Biochemist: The target is the ribonuclease P protein component from Bacillota, and the binder is a 63-residue minibinder.

Target sequence: MEKKGRITKNSEYQQVFQHGKSVASRGLVLIMLKNNANGNRTGFITSKKIGNAVIRNRVKRLLRETYKMYAADLATGYDLVFVARRPAAGFDFKQAAAEMRRVLQRGGLFTV

Starting binder: QEEFDFTLTPEQYIALLKVLGKESPEFAKELMKRAAEAMKKASSSEEAESYLFDIFEEAADRQ

The two are predicted to dock like this:
């Protein structure tokens, strides 16, 4: 089963970094690149520097879940890479949702 | 699933630093110089990633 909505290949990440645009907030960096598909694809990146595997998996889950809260309100046709910054290791759900909204807003992705 | 846990290689971290410096050629050059120094002194991929992440954090603060 193909995994829809995700950036899964190193070459795809490289394209986003080489050609994309970045916006930053206290807890996240978002890099975005227009794609030629009919939907958005996401990647969620954490460094081992922010915590152990348990912490990193928790942060990725928070970012994925909070992205889903806003996904229907976004412009489509983008590859979106989220890189967690150090403060993200301490986020609760409300904090993660606020940071996710902030970077999506700064990226100009909301349609409403 | 193992496919959700993407960690970047040092080379991919360097590409990430380039996008953060994209708006300023001088800033991009500074980031690349610091990345090269980090790669030279690191004794493992894990140590390289750690140094590059620290550079990433400083770059994000200066955005």
């Amino acid at each position: 089963m193909e995994k829809k909505g995700r950036i899964t290949k190193n070459s795809e990440y490289q394209q986003v970094f080489q050609h994309g645009k970045s916006v930053a907030s206290r807890g996240l960096v978002l890099i975005m690149l227009k794609n030629n598909a009919n939907g958005n694809r996401t990647g969620f990146i954490t460094s081992k520097k922010i915590g152990n595997a348990v912490i990193r998996n928790r942060v990725k889950r928070l970012l994925r879940e909070t992205y889903k809260m806003y996904a229907a309100d976004l412009a489509t046709g983008y590859d979106l890479v989220f890189v967690a910054r150090r403060p993200a290791a301490g986020f609760d759900f409300k904090q993660a949702a606020a940071e996710m909204r902030r970077v999506l807003q700064r990226g100009g992705l909301f349609t409403v | 699933q193992e496919e959700f846990d993407f960690t970047l290689t040092p080379e991919q971290y360097i590409a990430l630093l380039k996008v953060l410096g994209k708006e300023s050629p001088e800033f991009a050059k500074e980031l690349m110089k610091r990345a090269a120094e980090a790669m030279k002194k690191a004794s493992s991929s894990e140590e390289a990633e750690s140094y590059l992440f620290d550079i990433f954090e400083e770059a994000a603060d200066r955005q």

Structural biologist: All the structures and binding outcomes we discuss are computed predictions, and none comes from an assay.

Biochemist: The first step makes Asp5→Ser and Phe6→Ile in the binder's N-terminal loop. What happens?

Structural biologist: The pair is computed to be neutral, so the starting design remains the current lead. Serine gives up the salt bridge to the target's Lys60, while isoleucine rests against the target's Tyr13 as phenylalanine does. That salt bridge seems dispensable here.

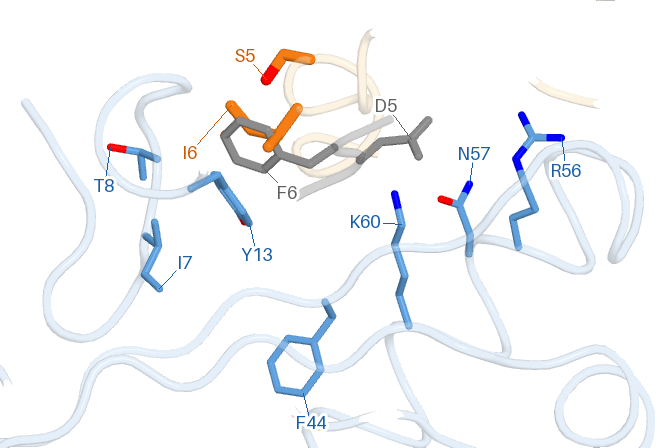
Asp5→Ser and Phe6→Ile near the target's Tyr13 and Lys60, with old side chains gray, new ones orange and target residues blue. These views use one predicted model apiece and draw its polar contacts as dashes; the text goes by what most predictions agree on, which may be fewer bonds.

Biochemist: What about Phe6→Met, with Leu16→Phe in the first helix?

Structural biologist: That is a predicted loss, and we keep neither. Met6 leaves the target's Tyr13 for Lys60, and the binder's Gln12 loses its hydrogen bond to the target's Asn10. Phe16 retains leucine's hydrophobic partners and adds the target's Val29, so more contact need not mean a better fit.

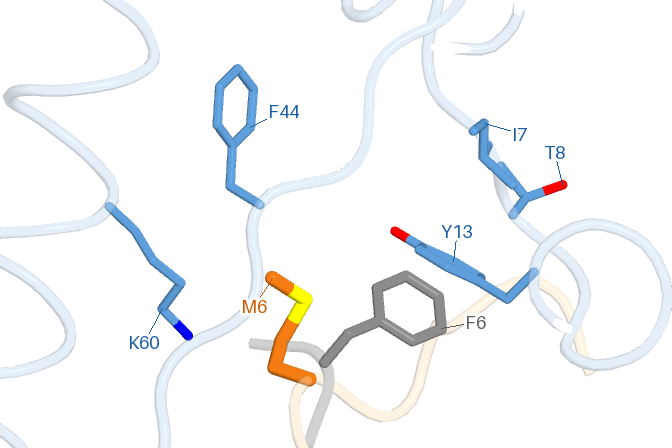
Phe6→Met beside the target's Tyr13, Phe44 and Lys60.

Biochemist: And Phe56→Ile with Ala60→Gln, in the third helix?

Structural biologist: Together they are computed to be strongly unfavorable. Phe56 lies across the target's Val29, Val83 and Arg85, whereas the shorter, branched isoleucine finds no steady partner. Gln60 adds a contact with that same Val29, but apparently cannot make up for the vacated patch.

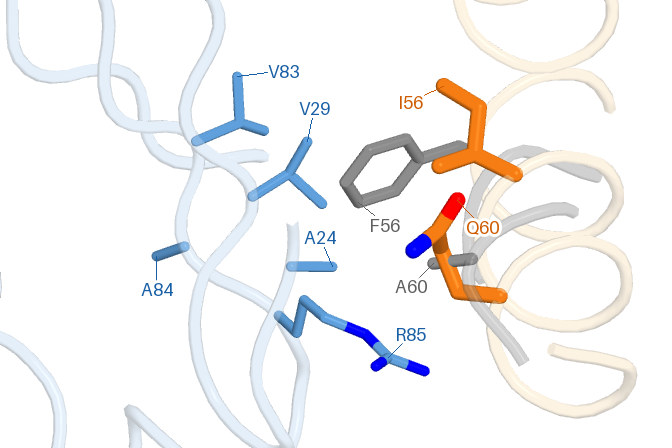
Phe56→Ile and Ala60→Gln near the target's Val29, Val83 and Arg85.

Biochemist: How do Val19→Lys and Glu57→Tyr fare?

Structural biologist: They bring a large predicted loss, with no reliable placement of the binder. In the current lead, Val19 touches the target's Ile31, while Glu57 forms a salt bridge with the target's Arg85 and a hydrogen bond to its Arg86 backbone. Trading an acid for a ring while adding a lysine plausibly suits this basic protein poorly.

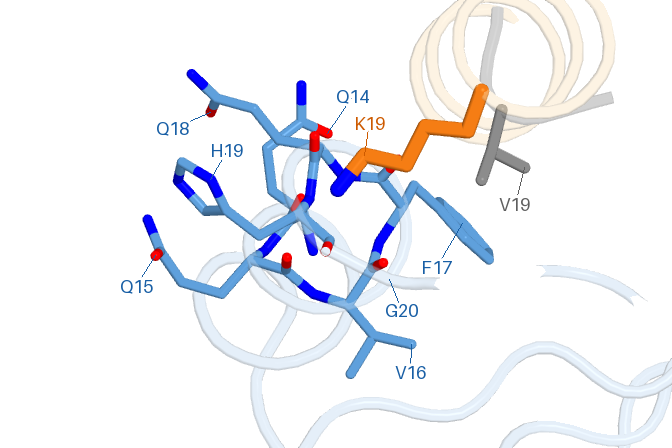
Val19→Lys, laid onto the earlier design's pose, near the target's Phe17, Gln18 and His19.

Biochemist: Suppose the binder takes Tyr13→Met and Phe56→His.

Structural biologist: The predicted loss is large. The binder's Tyr13 only grazes the target's Ser47, and methionine makes no lasting contact. His56 merely brushes the target's Val29 and Val83, suggesting that a polar ring is a poor match for them. The binder's Leu16 also loses touch with the target's Phe17.

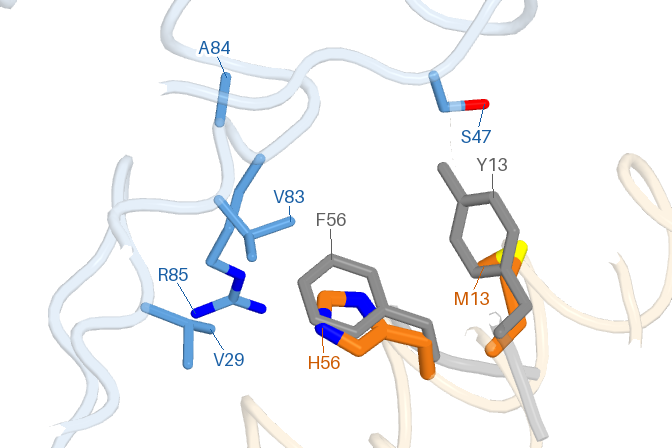
Tyr13→Met and Phe56→His, with the target's Val29, Ser47 and Val83.

Biochemist: What comes of Gln1→Trp, Phe56→Tyr and Glu57→Val?

Structural biologist: This set is computed to be highly unfavorable, and the binder's position becomes uncertain. Gln1 has little contact to lose. Tyr56 would bring a hydroxyl to the target's valine patch, and Val57 cannot pair with the target's Arg85. Either could matter, but the step does not separate them.

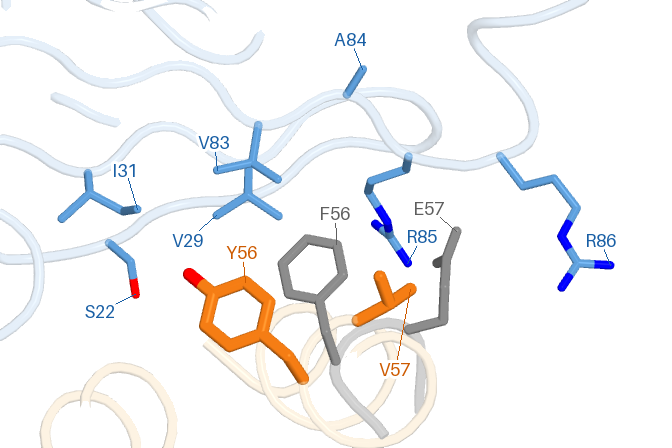
Phe56→Tyr and Glu57→Val near the target's Val83, Arg85 and Arg86.

Biochemist: Next come Lys22→Thr in the first helix and Phe53→Gln in the third.

Structural biologist: They give a large predicted loss. Lys22 donates hydrogen bonds to the target's backbone at His19 and Gly20, which threonine seems too short to reach. Phe53 sits among the target's Ser47, Lys49, Ile50 and Arg86. Glutamine keeps Ser47 and Lys49 but lets go of the others, perhaps for lack of a broad nonpolar face.

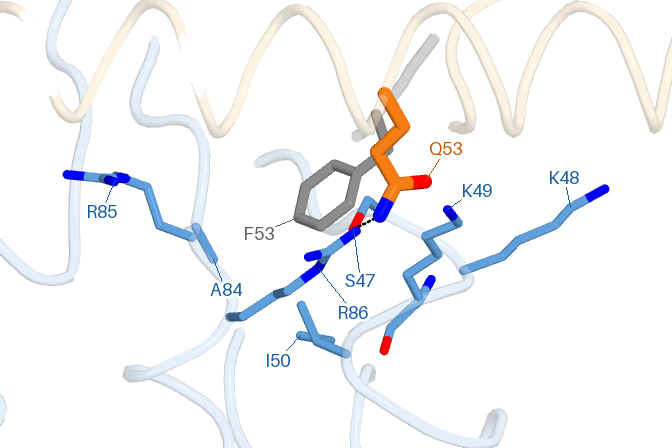
Phe53→Gln among the target's Ser47, Lys49, Ile50 and Arg86.

Biochemist: How about Leu8→Met, Glu49→Gly and Asp54→Val?

Structural biologist: That combination is computed to be unfavorable, so the starting design is still the current lead. Met8 preserves leucine's contacts with the target's Phe17 and Ile45, and the binder's position 49 has no steady partner either way. Val54, however, forfeits salt bridges to the target's Lys49 and Arg86. That is a likely cost, though glycine may also loosen the helix.

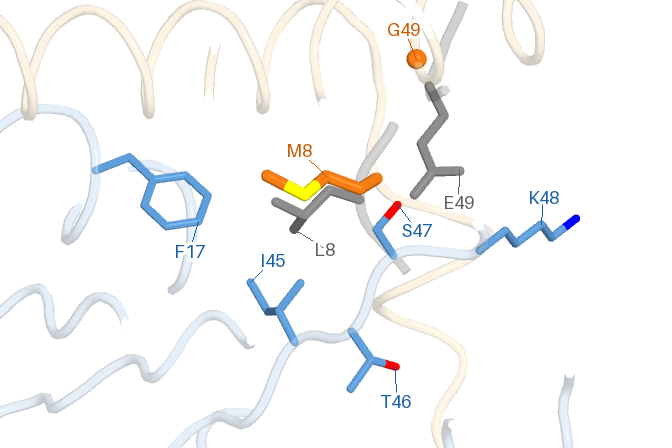
Leu8→Met and Glu49→Gly, with the target's Phe17, Ile45 and Lys48.

Biochemist: What do Gln1→Asn and Ala15→Leu do?

Structural biologist: They yield a predicted gain, and both enter the current lead. Ala15 touches only the target's Phe17, while leucine extends to Gln14 and Gln18 on the same target helix. Residue 1 just shifts a faint contact from the target's Lys3 to Arg6. I infer that leucine's wider coverage is the likelier cause.

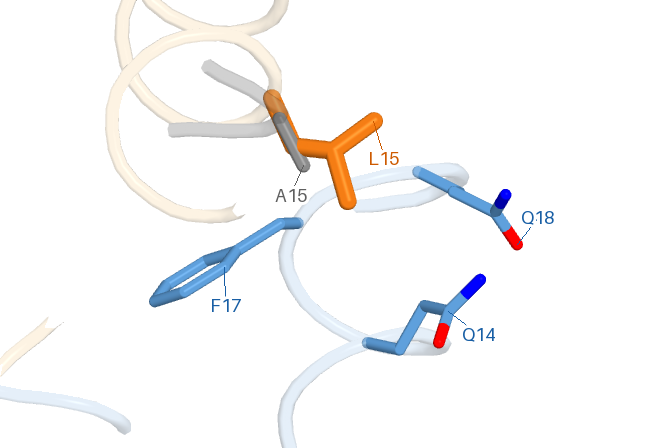
Ala15→Leu against the target's Gln14, Phe17 and Gln18.

Biochemist: From there, what of Leu15→Glu and Phe56→Arg?

Structural biologist: A large loss is predicted, and no dependable binding pose emerges. Both edits put charge where the current lead uses nonpolar surface: position 15 against the target's Phe17, and position 56 against its Val29 and Val83. Arg56 might also be repelled by the target's Arg85.

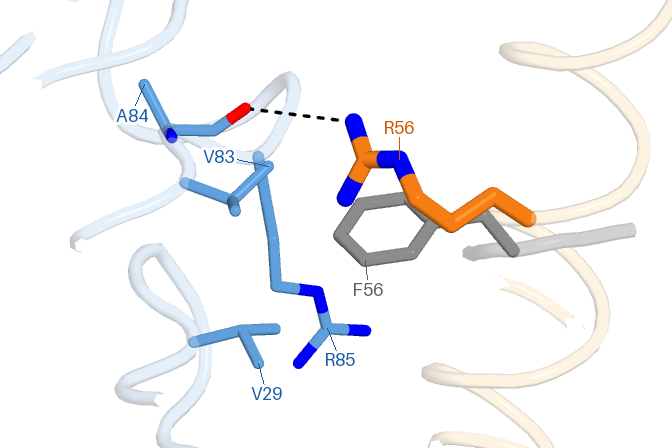
Phe56→Arg near the target's Val29, Val83 and Arg85.

Biochemist: And Glu2→Asp with Phe4→Leu, near the N-terminus?

Structural biologist: The prediction is essentially unchanged, and the current lead stands. Glu2's salt bridge to the target's Arg64 gives way to a glancing contact with its Arg6. Phe4 only skims the target's Lys60, and leucine has no steady partner. Neither original side chain appears essential.

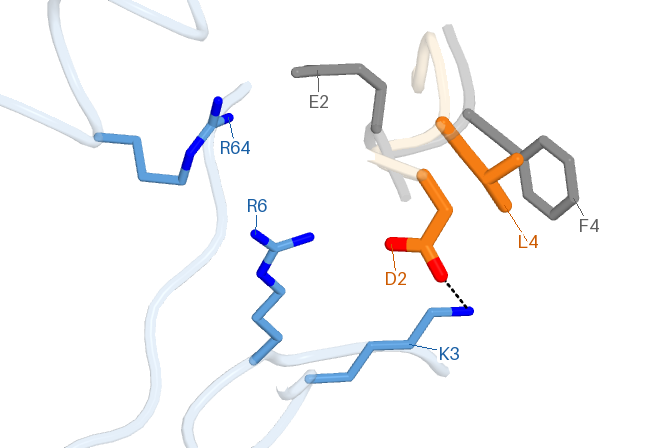
Glu2→Asp and Phe4→Leu near the target's Lys3, Arg6 and Arg64.

Biochemist: Now take Asn1→Lys, Glu3→Leu and Phe56→Met.

Structural biologist: These are computed to be neutral and are not carried forward. Lys1 has no stable contact, and Leu3 gives up a salt bridge to the target's Arg6. Met56 holds on to the target's Val83, though not Val29 or Arg85. A flexible, nonpolar chain seems an acceptable substitute for the ring.

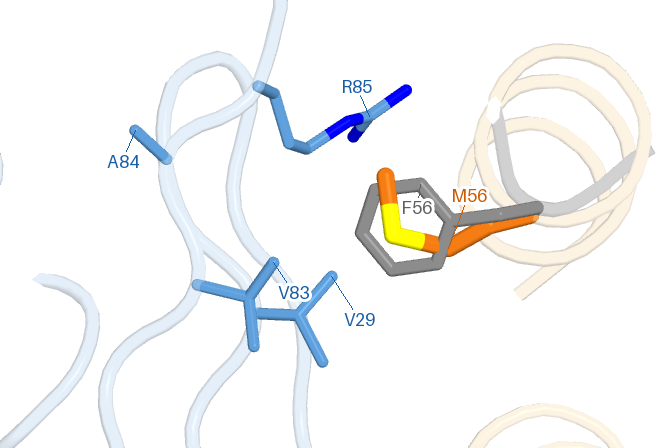
Phe56→Met beside the target's Val29, Val83 and Arg85.

Biochemist: What happens with Thr7→Gln and Leu8→Pro in the loop?

Structural biologist: The pair is computed to be favorable and joins the current lead. Gln7 keeps threonine's contact with the target's Lys48 and adds a hydrogen bond to its Thr46 backbone. Pro8 stays against the target's Ile45 but leaves Phe17, which the binder's Phe6 and Gln12 now reach. Some helix contacts fade, including the binder's Leu16 with the target's Val83. Proline may stiffen the loop in a useful shape, but the credit belongs to the pair.

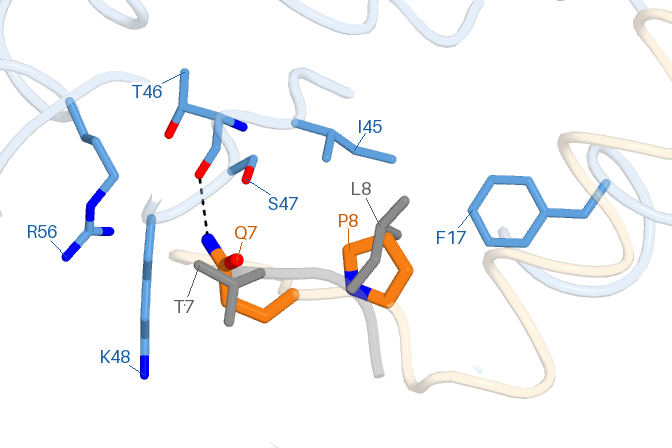
Thr7→Gln and Leu8→Pro along the target's Ile45, Thr46 and Lys48.

Biochemist: How does the first helix take Leu15→Tyr and Val19→Tyr?

Structural biologist: With a predicted loss, so both are set aside. Tyr15 meets the target's Phe17 and Gln18, just as leucine does. Tyr19 keeps the target's Lys21 and Ser22 but loses valine's contacts with Phe17 and Ile31. The binder's Lys22 also loses its hydrogen bond to the target's Gly20, so the rings may be too bulky for this helix to sit closely.

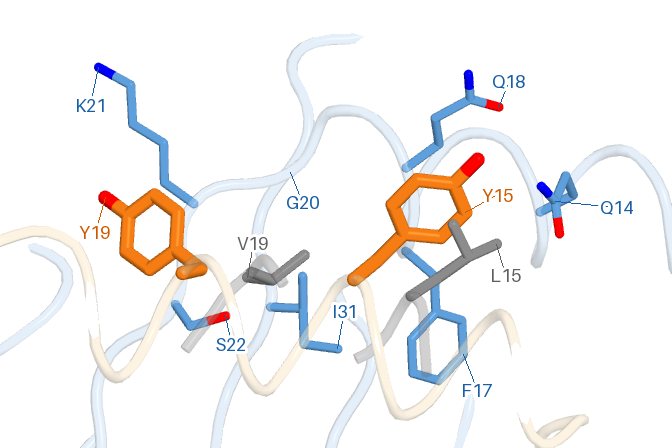
Leu15→Tyr and Val19→Tyr near the target's Phe17, Gln18, Ser22 and Ile31.

Biochemist: And Phe6→Tyr with Lys22→Phe?

Structural biologist: That step is computed to be strongly unfavorable. Tyr6 retains the ring's contacts with the target's Tyr13, Phe17 and Ile45, and forms a hydrogen bond to its Asn10. Phe22 has no side-chain donor for the target's His19 and Gly20 backbone. The contacts point toward the lost lysine, although a cost from the new hydroxyl cannot be excluded.

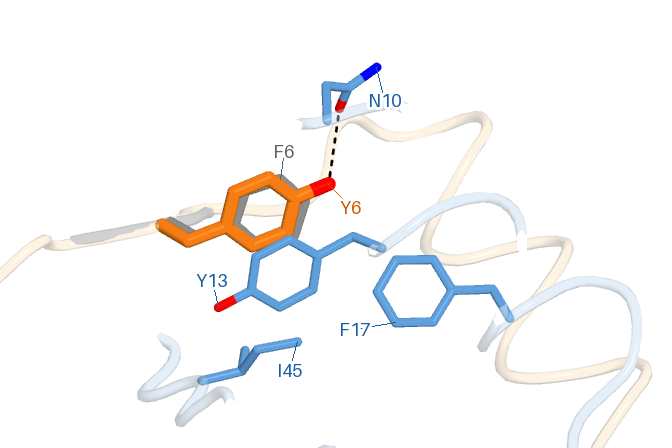
Phe6→Tyr among the target's Asn10, Tyr13, Phe17 and Ile45.

Biochemist: What about Phe4→Gly, Leu16→Ile and Phe56→Met?

Structural biologist: They produce a predicted gain, and all three pass into the current lead. Position 4 trades a ring contact with the target's Thr8 for a backbone hydrogen bond to its Lys60, perhaps helped by glycine's flexibility. Ile16 still meets the target's Phe17 and Ile31, and Met56 still covers its Val29 and Val83. Since those partners are unchanged, the contacts cannot say whether either edit helps.

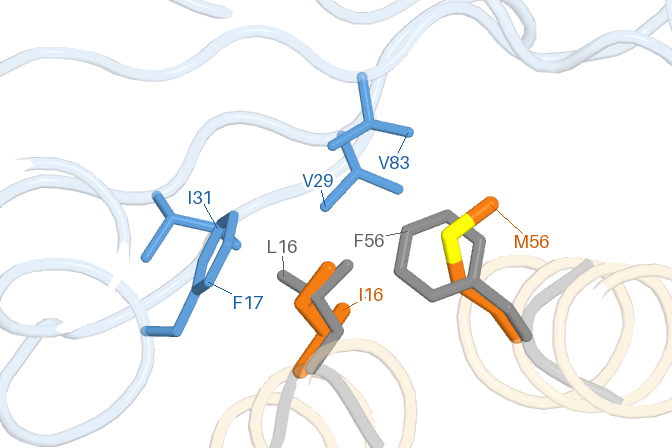
Leu16→Ile and Phe56→Met against the target's Phe17, Val29, Ile31 and Val83.

Biochemist: How do Phe6→Leu, Val19→Ala and Phe53→His turn out?

Structural biologist: They amount to a large predicted loss and are dropped. Leu6 keeps phenylalanine's hydrophobic partners but loses the target's Asn10. Ala19 gives up contact with the target's Lys21, while touching Ile31 and making a backbone hydrogen bond to Ser22. His53 gains a hydrogen bond to the target's Ser47 but loses Arg86, as glutamine does there. The new polar bonds apparently cannot replace the lost packing.

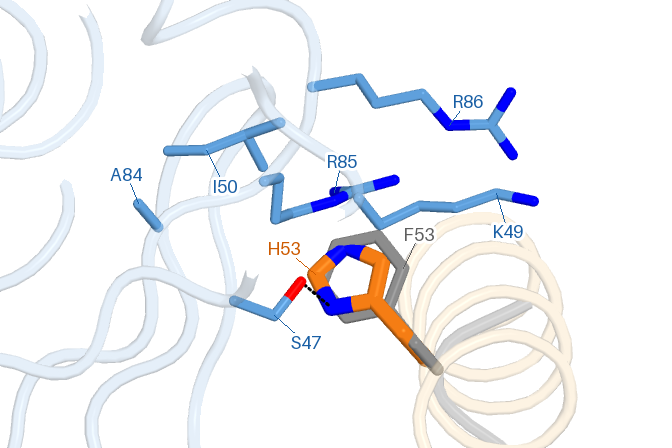
Phe53→His near the target's Ser47, Lys49 and Arg86.

Biochemist: Which design comes out best overall?

Structural biologist: The current lead, carrying Gln1→Asn, Phe4→Gly, Thr7→Gln, Leu8→Pro, Ala15→Leu, Leu16→Ile and Phe56→Met. It shows a large predicted gain over the start, and its interface is modelled with confidence.

Final binder: NEEGDFQPTPEQYILILKVLGKESPEFAKELMKRAAEAMKKASSSEEAESYLFDIMEEAADRQ

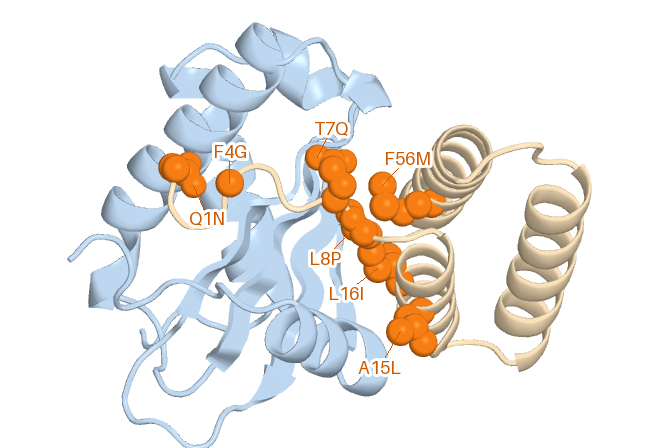
The whole final complex, with the target pale blue, the binder pale orange and side chains that differ from the start as orange spheres.

Biochemist: So what does this target want from a binder?

Structural biologist: The predictions favor a nonpolar center with acids alongside it, though every step combines edits, so individual preferences are inferences. The binder's Phe6, Leu15 and Ile16 gather around the target's Phe17, with compact Val19 nearby. Position 56 suits methionine or phenylalanine over the target's Val29 and Val83, and Phe53 supplies a broad nonpolar face between the target's Lys49 and Arg86.

Among polar contacts, the predictions favor the binder's Asp54 and Glu57, which pair with the target's Lys49, Arg85 and Arg86, and a long donor such as Lys22 to reach the target's Gly20 backbone. In the binder's loop, Gly4, Gln7 and Pro8 accompany hydrogen bonds to the target's Lys60 and Thr46, whereas the acids at positions 2, 3 and 5 each look replaceable.

The predictions argue against polar side chains at binder position 53, polar, charged or short branched ones at 56, charge or large rings at 15 and 19, and giving up Lys22, Asp54 or Glu57.